The target was shufflon protein B from Enterobacteriaceae, possibly a single domain of it, and the binder was an antibody Fv.

Target sequence: MATAQATGWRFPGATATCPTGKRVTGGGGICTSRTGYIWLTRSFPSANNSWSAACDTTEDQNGSITVYAICQ

Starting design: VH: EVQLVQSGAEVKKPGSSVKVSCKASGGTYSRLSASWVRQAPGQGLEWMGVIYYKTGTKNYAQKFQGRVTITADESTSTAYMELSSLRSEDTAVYYCARRVRVANSNRYAWYWGQGTLVTVSS VL: NFMLTQPHSVSESPGKTVTISCTRSSGSFGDKSLQWYQQRPGSAPTTVIYDVDRRLSGVPDRFSGSIDSSSNSASLTISGLKTEDEADYYCQSFDSDSRTYVFGGGTKLTVL

The two are predicted to dock like this:
Amino acid sequence: MATAQATGWRFPGATATCPTGKRVTGGGGICTSRTGYIWLTRSFPSANNSWSAACDTTEDQNGSITVYAICQ
Amino acid sequence: EVQLVQSGAEVKKPGSSVKVSCKASGGTYSRLSASWVRQAPGQGLEWMGVIYYKTGTKNYAQKFQGRVTITADESTSTAYMELSSLRSEDTAVYYCARRVRVANSNRYAWYWGQGTLVTVSS
Amino acid sequence: NFMLTQPHSVSESPGKTVTISCTRSSGSFGDKSLQWYQQRPGSAPTTVIYDVDRRLSGVPDRFSGSIDSSSNSASLTISGLKTEDEADYYCQSFDSDSRTYVFGGGTKLTVL
């Protein structure tokens, strides 16, 4: 399983990339913020070996995302 | 559409406290947070603080730290701002403001209550 | 911690174009955190521009906003000025370090 993390204002997003020679078979993301008002808005395979996801914080704030790619 | 209705004007003596209410109706997300902004006569807008309903997290402008308390009652969709140790320079219109999702968008903008005049005089 | 500086007043004739500036004193503007509010005498503020350049529904397309990162300045531009545009205008941004909102001092627009 590969992971990627990012922090960003309003719309944090990241891409998790599988190790060389492996393909992505699934994925997801976790969104967090200080207020708890944050939503996962995109979650999708962005390449044969990558999973991308993004959040919307709904407020003027930074949010964080951890993206997971399940690799095989 | 969200509507923000504030409590009526108040006249207070120096040294006392005032508590202003702001009731939200409409809009599913109107209870995410509430900010308070004041405006003294002939002056600009001054941000006082915010409460986030889900966690109860609060943040105050340094100028008002120790004198302002912002609270919320989720059961009534009402936010409150209380300012203590009032002085004549606290005479102002007090606005509540909330971030509301813009129609057909995933972005948010501030929407404002009508304001509450608080006059501090002896 | 930063300040937002606006001119105290601007004036222009009906039909002309005016630009109201908003300069940040230190650091760069946050990622798209810039709003413009209009306040007519005796009324509560209303949002004209949010997220730098987006008009709120019902705001005429003659209102526009922009940021110039090199001068650390934002602008509200009003073309085809009308007498109804006479109001006070405030810029506002978010300070992510302190998690506070900062307002500019306001600009009185007179339409002569």

The site comprised target strand residues W9, W39, D56 and N62, and loop residues R10, F11, R34 to Y37 and T58 to D60. Binder residues are labelled heavy or light, and all others belong to the target. Numbering is sequential along each chain.

All structures and binding outcomes were computational estimates, and none was measured. Each variant was compared with the reference, the best design so far. Initially this was the starting design, which could not be placed reliably on the target.

## Variant 1

Heavy Y53→F and light R99→V removed a hydroxyl and a positive charge from residues whose contacts were unknown. For this pair, predicted binding was lower. No dependable pose emerged to explain why, and both mutations were dropped.

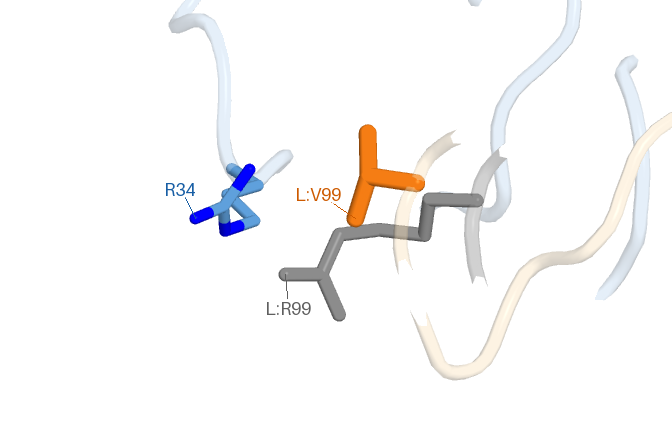
Light R99→V near target R34, with the old side chain gray, the new one orange and the target blue. Here and below, any dashes link polar atoms that lie close in one sampled model; some don't hold up in repeat predictions, and the text doesn't count them.

## Variant 2

Heavy Y52→R and heavy K54→R put arginines into CDR-H2. They yielded a binder predicted to grip the target less firmly than the reference. Its placement remained uncertain, leaving the cause open.

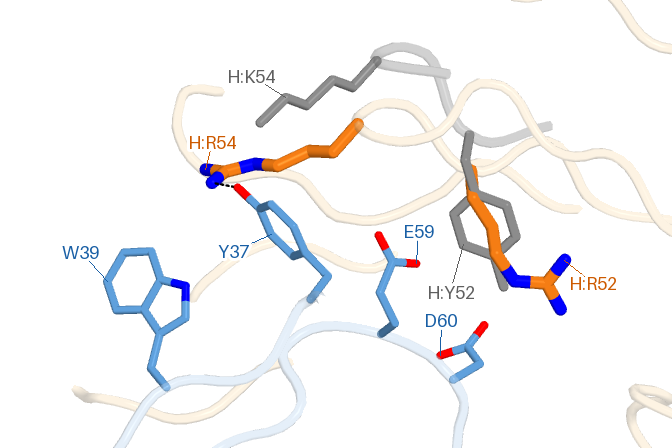
Heavy Y52→R and heavy K54→R with target Y37, W39, E59 and D60, the old binder overlaid on the new pose.

## Variant 3

Heavy K54→L removed a charge from CDR-H2, and heavy N106→R added one to CDR-H3. Next to the reference, this variant was predicted to bind about equally well. There were still no trustworthy contacts, and the reference stayed.

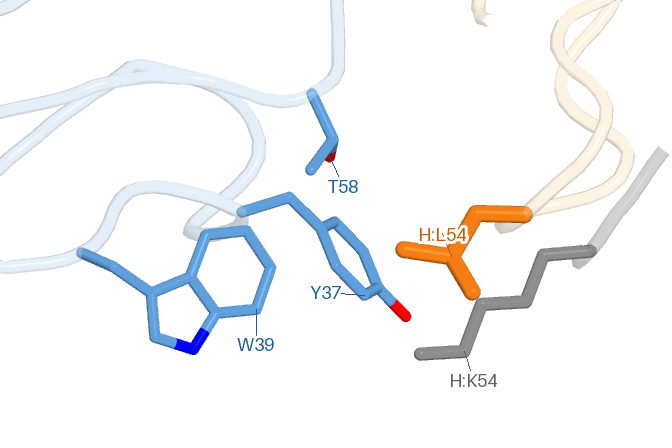
Heavy K54→L with target Y37, W39 and T58, the old binder overlaid on the new pose.

## Variant 4

Heavy L32→N, heavy N106→R and light R99→D replaced residues with no established partners. Relative to the reference, they strengthened the modelled association, and all were carried forward.

A credible pose appeared. Heavy N32 hydrogen-bonded to E59 and the T58 backbone, light D99 formed a salt bridge with R34, and heavy R106 grazed F11, T41 and D56. A leucine side chain cannot make such hydrogen bonds, and arginine would probably repel R34, so either replacement could have helped.

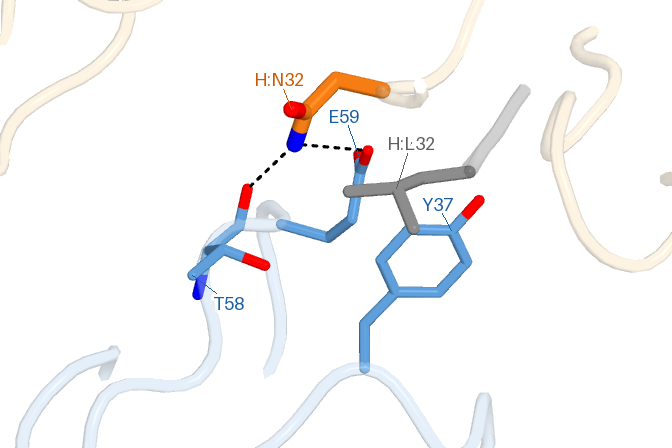
Heavy L32→N with target Y37, T58 and E59.

## Variant 5

The mutations were heavy R31→Y and heavy R99→F. Heavy R31 had bonded to Y37 through its backbone. Heavy R99, although close to the like-charged R10, had hydrogen-bonded to the T58 backbone and formed a salt bridge with D60. The binder ended up with far worse predicted binding. The pose became unreliable, plausibly because phenylalanine could not pair with the acidic loop, though heavy Y31 may have contributed.

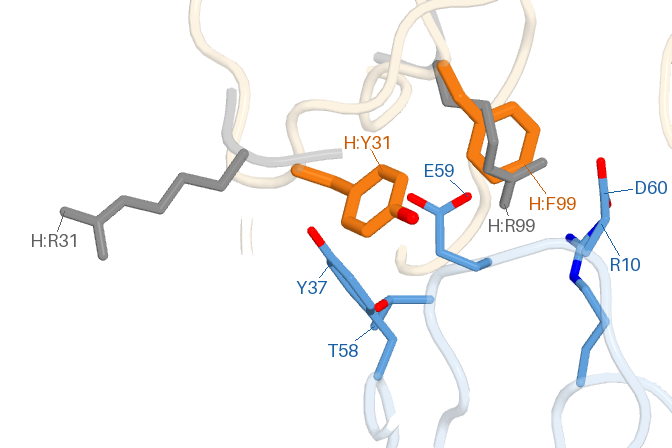
Heavy R99→F and heavy R31→Y on the earlier pose, with target R10, Y37 and T58 to D60.

## Variant 6

Heavy N32→P, heavy K54→S and heavy R106→K changed residues that had, respectively, bonded to T58 and E59, rested against Y37, and brushed F11, T41 and D56. In this variant, predicted recognition was far poorer than in the reference. No clear pose remained. Proline lacks asparagine's hydrogen-bonding amide, and serine offers little packing surface, so either could have mattered.

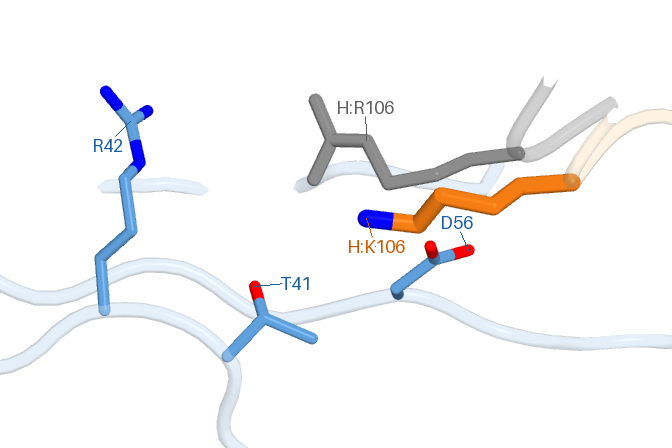
Heavy R106→K with target T41, R42 and D56.

## Variant 7

Heavy A34→S, heavy K54→I and heavy T57→I came together. Only heavy K54 had held a steady contact, packing against Y37 and bonding to it through its backbone. For this set, predicted binding was higher, and it became the reference.

Heavy I54 kept both interactions, heavy I57 reached T35, and heavy S34 made no lasting contact. Nearby, the heavy Y53 backbone gained a bond to Y37, while heavy T55 bonded to the T35 backbone and lay against G36. The branched hydrophobic side chains may have seated CDR-H2 more snugly.

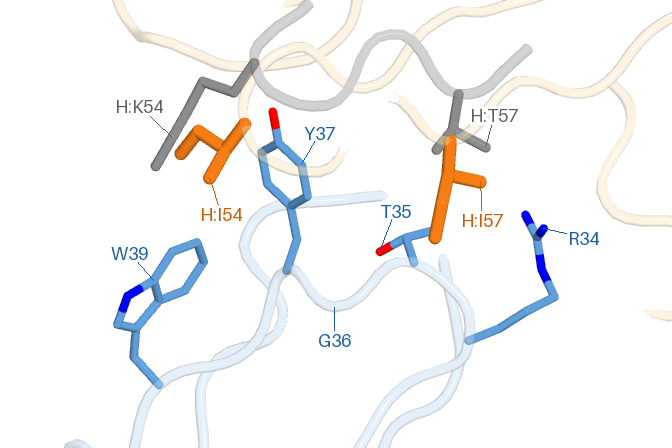
Heavy K54→I and heavy T57→I with target R34 to Y37 and W39.

## Variant 8

The mutations were heavy S33→Q, heavy Y52→A and light Y101→W. Heavy S33 had hydrogen-bonded to E59 and light Y101 to D60, while heavy Y52 lay across T35, Y37 and E59. The resulting binder was predicted to grip far less firmly than the reference. It had no dependable placement. Losing the ring, losing hydroxyls and crowding the acidic loop were all plausible causes.

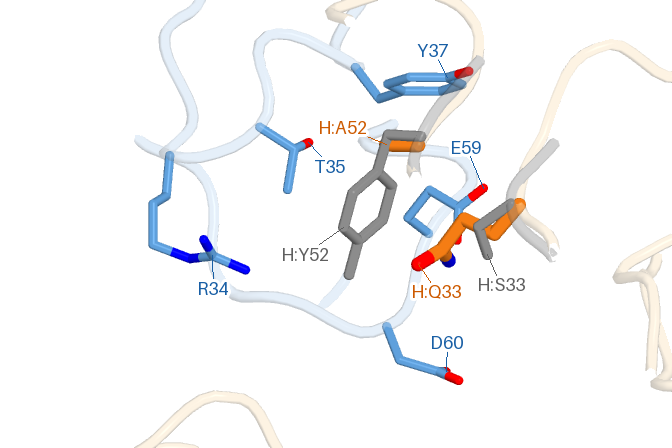
Heavy Y52→A and heavy S33→Q on the earlier pose, with target R34, T35, Y37, E59 and D60.

## Variant 9

Heavy T55→D and heavy I57→Q altered residues lying along T35 to Y37, and light S96→L altered one that skimmed W9 and N62. Next to the reference, this variant was predicted to bind far worse. Its contacts could not be assigned, but added charge and polarity may have suited the closely packed loop poorly.

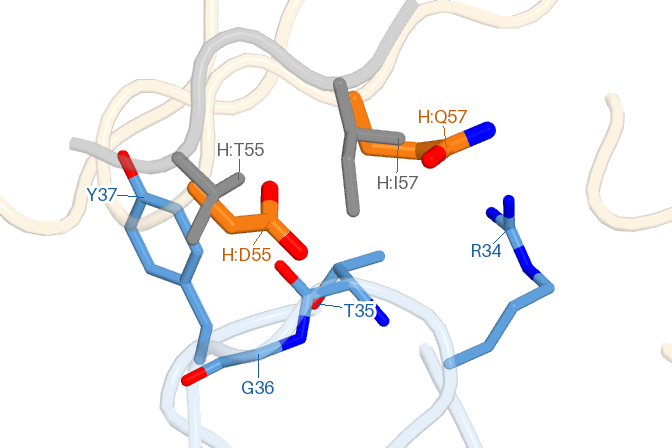
Heavy T55→D and heavy I57→Q on the earlier pose, with target R34 to Y37.

## Variant 10

Heavy R31→W, light D31→Y and light Y101→R replaced residues that had hydrogen-bonded to Y37, W9 and D60, respectively, the first two through their backbones. Relative to the reference, they greatly weakened the computed association. No reliable pose survived, although arginine could in principle pair with D60. The new side chains may not have fitted.

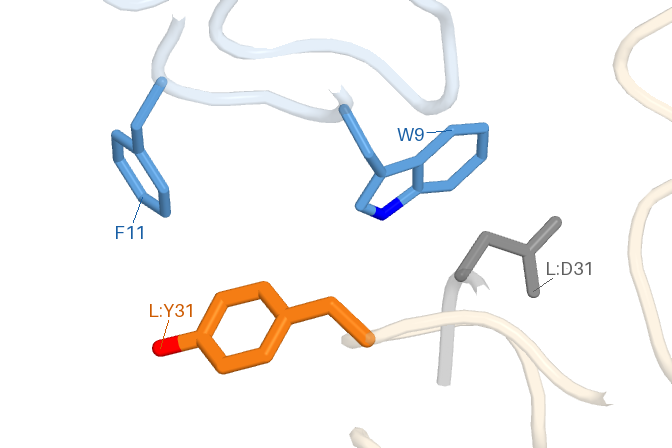
Light D31→Y on the earlier pose, with target W9 and F11.

## Variant 11

Heavy Y52→L, heavy Y53→L and light F94→Y changed three aromatics. The first had covered T35, Y37 and E59, the second had made a backbone bond to Y37, and the third had leaned on W9 and D60. The binder ended up with worse predicted binding.

Heavy L52 retained only E59, heavy L53 lost steady contact, and light Y94 left W9 for Q61 while bonding to the D60 backbone. Backbone bonds from heavy R31, heavy S33 and heavy I54 also disappeared, suggesting that the heavy loops had loosened.

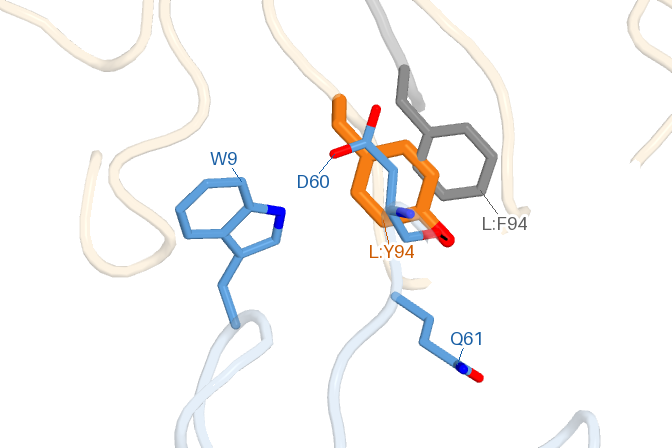
Light F94→Y with target W9, D60 and Q61.

## Variant 12

Heavy S33→N and heavy Y53→Q replaced hydrogen-bond partners of E59 and Y37, respectively. In this variant, predicted recognition was far poorer than in the reference. The pose was too uncertain to interpret, though together with variant 8 the result suggested little room at heavy position 33.

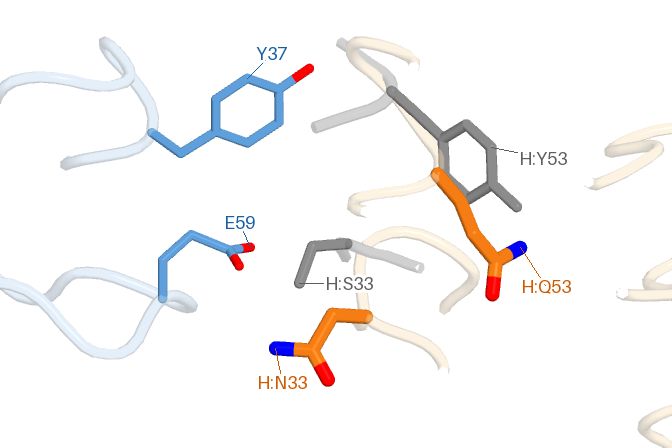
Heavy S33→N and heavy Y53→Q with target Y37 and E59.

## Variant 13

Heavy Y53→P changed a residue whose backbone had bonded to Y37, and light V52→G changed one without steady contact. For this pair, predicted binding was higher, and both were kept.

Heavy P53 only grazed Y37, and light G52 found no partner, so these contacts did not explain the gain. Proline's rigidity or glycine's flexibility might have favored a useful loop shape.

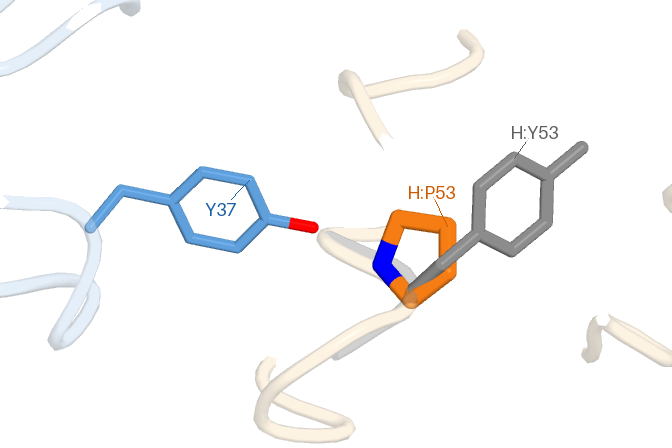
Heavy Y53→P with target Y37.

## Variant 14

Heavy S33→T, heavy R107→Y and light D99→E replaced residues that had, respectively, bonded to E59, brushed R10 and paired with R34. They yielded a binder expected to grip less firmly than the reference.

Light E99 kept the salt bridge, and heavy Y107 met F11. Heavy T33 retained a side-chain bond to E59 but not the backbone bond, and heavy N32 let go of T58 and E59, perhaps displaced by the added methyl. Light D51 gained a salt bridge with R10 but approached the like-charged D60, while heavy R106 neared R42.

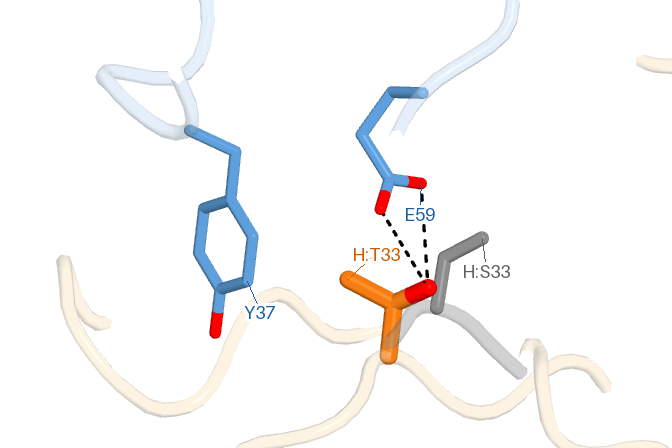
Heavy S33→T with target Y37 and E59.

## Variant 15

Heavy I57→N, heavy R99→Y and light F94→H replaced residues that had, respectively, touched T35, formed salt bridges with E59 and D60, and rested on W9 and D60. Next to the reference, this variant was predicted to bind worse.

The pose shifted. Heavy N57 hydrogen-bonded to the R34 backbone, heavy Y99 to T58, and light H94 to the E59 backbone. These gains apparently did not repay the lost salt bridges and the bonds surrendered by heavy R31 and heavy N32.

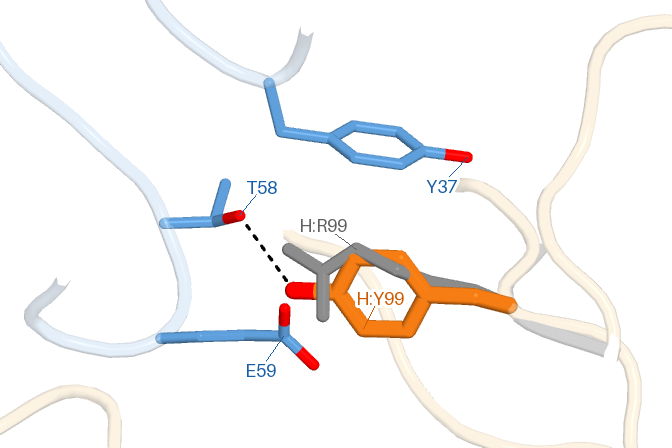
Heavy R99→Y with target Y37, T58 and E59, the old binder overlaid on the new pose.

## Variant 16

Heavy Y52→R changed the ring spanning T35, Y37 and E59, and light F94→Y changed the one against W9 and D60. Relative to the reference, they greatly weakened the predicted association.

Light Y94 kept both contacts, and heavy R52 still touched T35 and Y37 while forming a salt bridge with E59. However, heavy N32 lost its hold on T58 and E59. Arginine may have competed with it for E59, although neither mutation was tested alone.

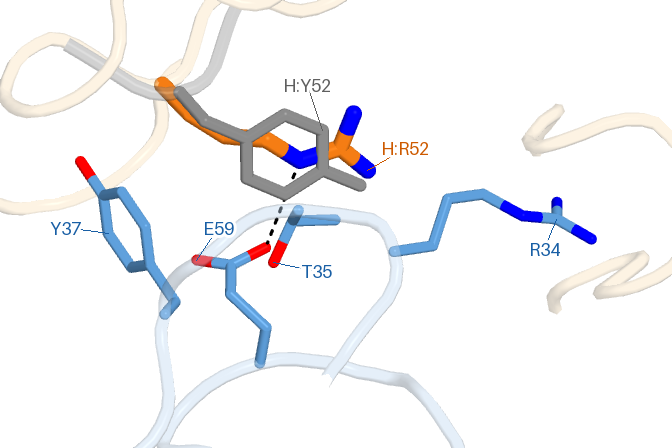
Heavy Y52→R with target R34, T35, Y37 and E59.

## Final design and target preferences

Variant 13 was the best overall, predicted to bind far better than the start, with moderate confidence in its interface. Its heavy mutations were L32→N, A34→S, Y53→P, K54→I, T57→I and N106→R, and its light mutations were V52→G and R99→D.

Final design: VH: EVQLVQSGAEVKKPGSSVKVSCKASGGTYSRNSSSWVRQAPGQGLEWMGVIYPITGIKNYAQKFQGRVTITADESTSTAYMELSSLRSEDTAVYYCARRVRVANSRRYAWYWGQGTLVTVSS VL: NFMLTQPHSVSESPGKTVTISCTRSSGSFGDKSLQWYQQRPGSAPTTVIYDGDRRLSGVPDRFSGSIDSSSNSASLTISGLKTEDEADYYCQSFDSDSDTYVFGGGTKLTVL

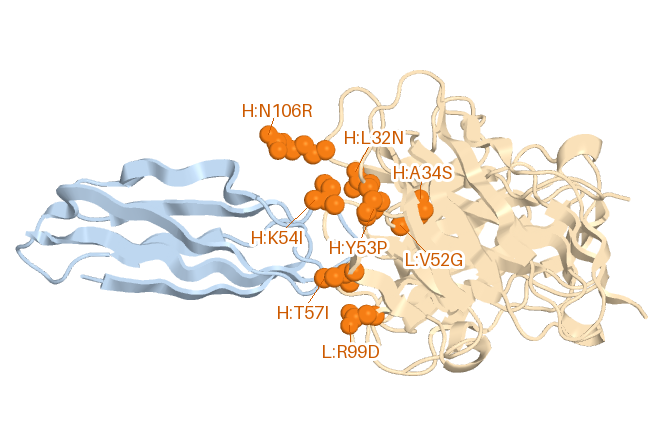
The final complex, with the target pale blue, the binder pale orange and side chains differing from the start as orange spheres.

Because mutations came in groups, individual preferences remained inferences. At the acidic T58 to D60 loop, the predictions favored compact hydrogen-bonding residues at heavy N32 and heavy S33, a positive charge at heavy R99, and a phenolic hydroxyl at light Y101. Along T35 to Y37, they favored aromatic heavy Y52, hydrophobic heavy I54 and heavy I57, and small, neutral heavy T55. Acidic light D99 complemented R34, light F94 and light D31 lay against W9, and heavy R106 and heavy Y108 covered R10 and F11.

The predictions disfavored combinations that enlarged heavy S33, removed the ring of heavy Y52 or the charge of heavy R99, made heavy I57 polar, or replaced light F94 or light Y101. They also favored preserving the hydrogen bonds around E59 over adding new contacts at their expense.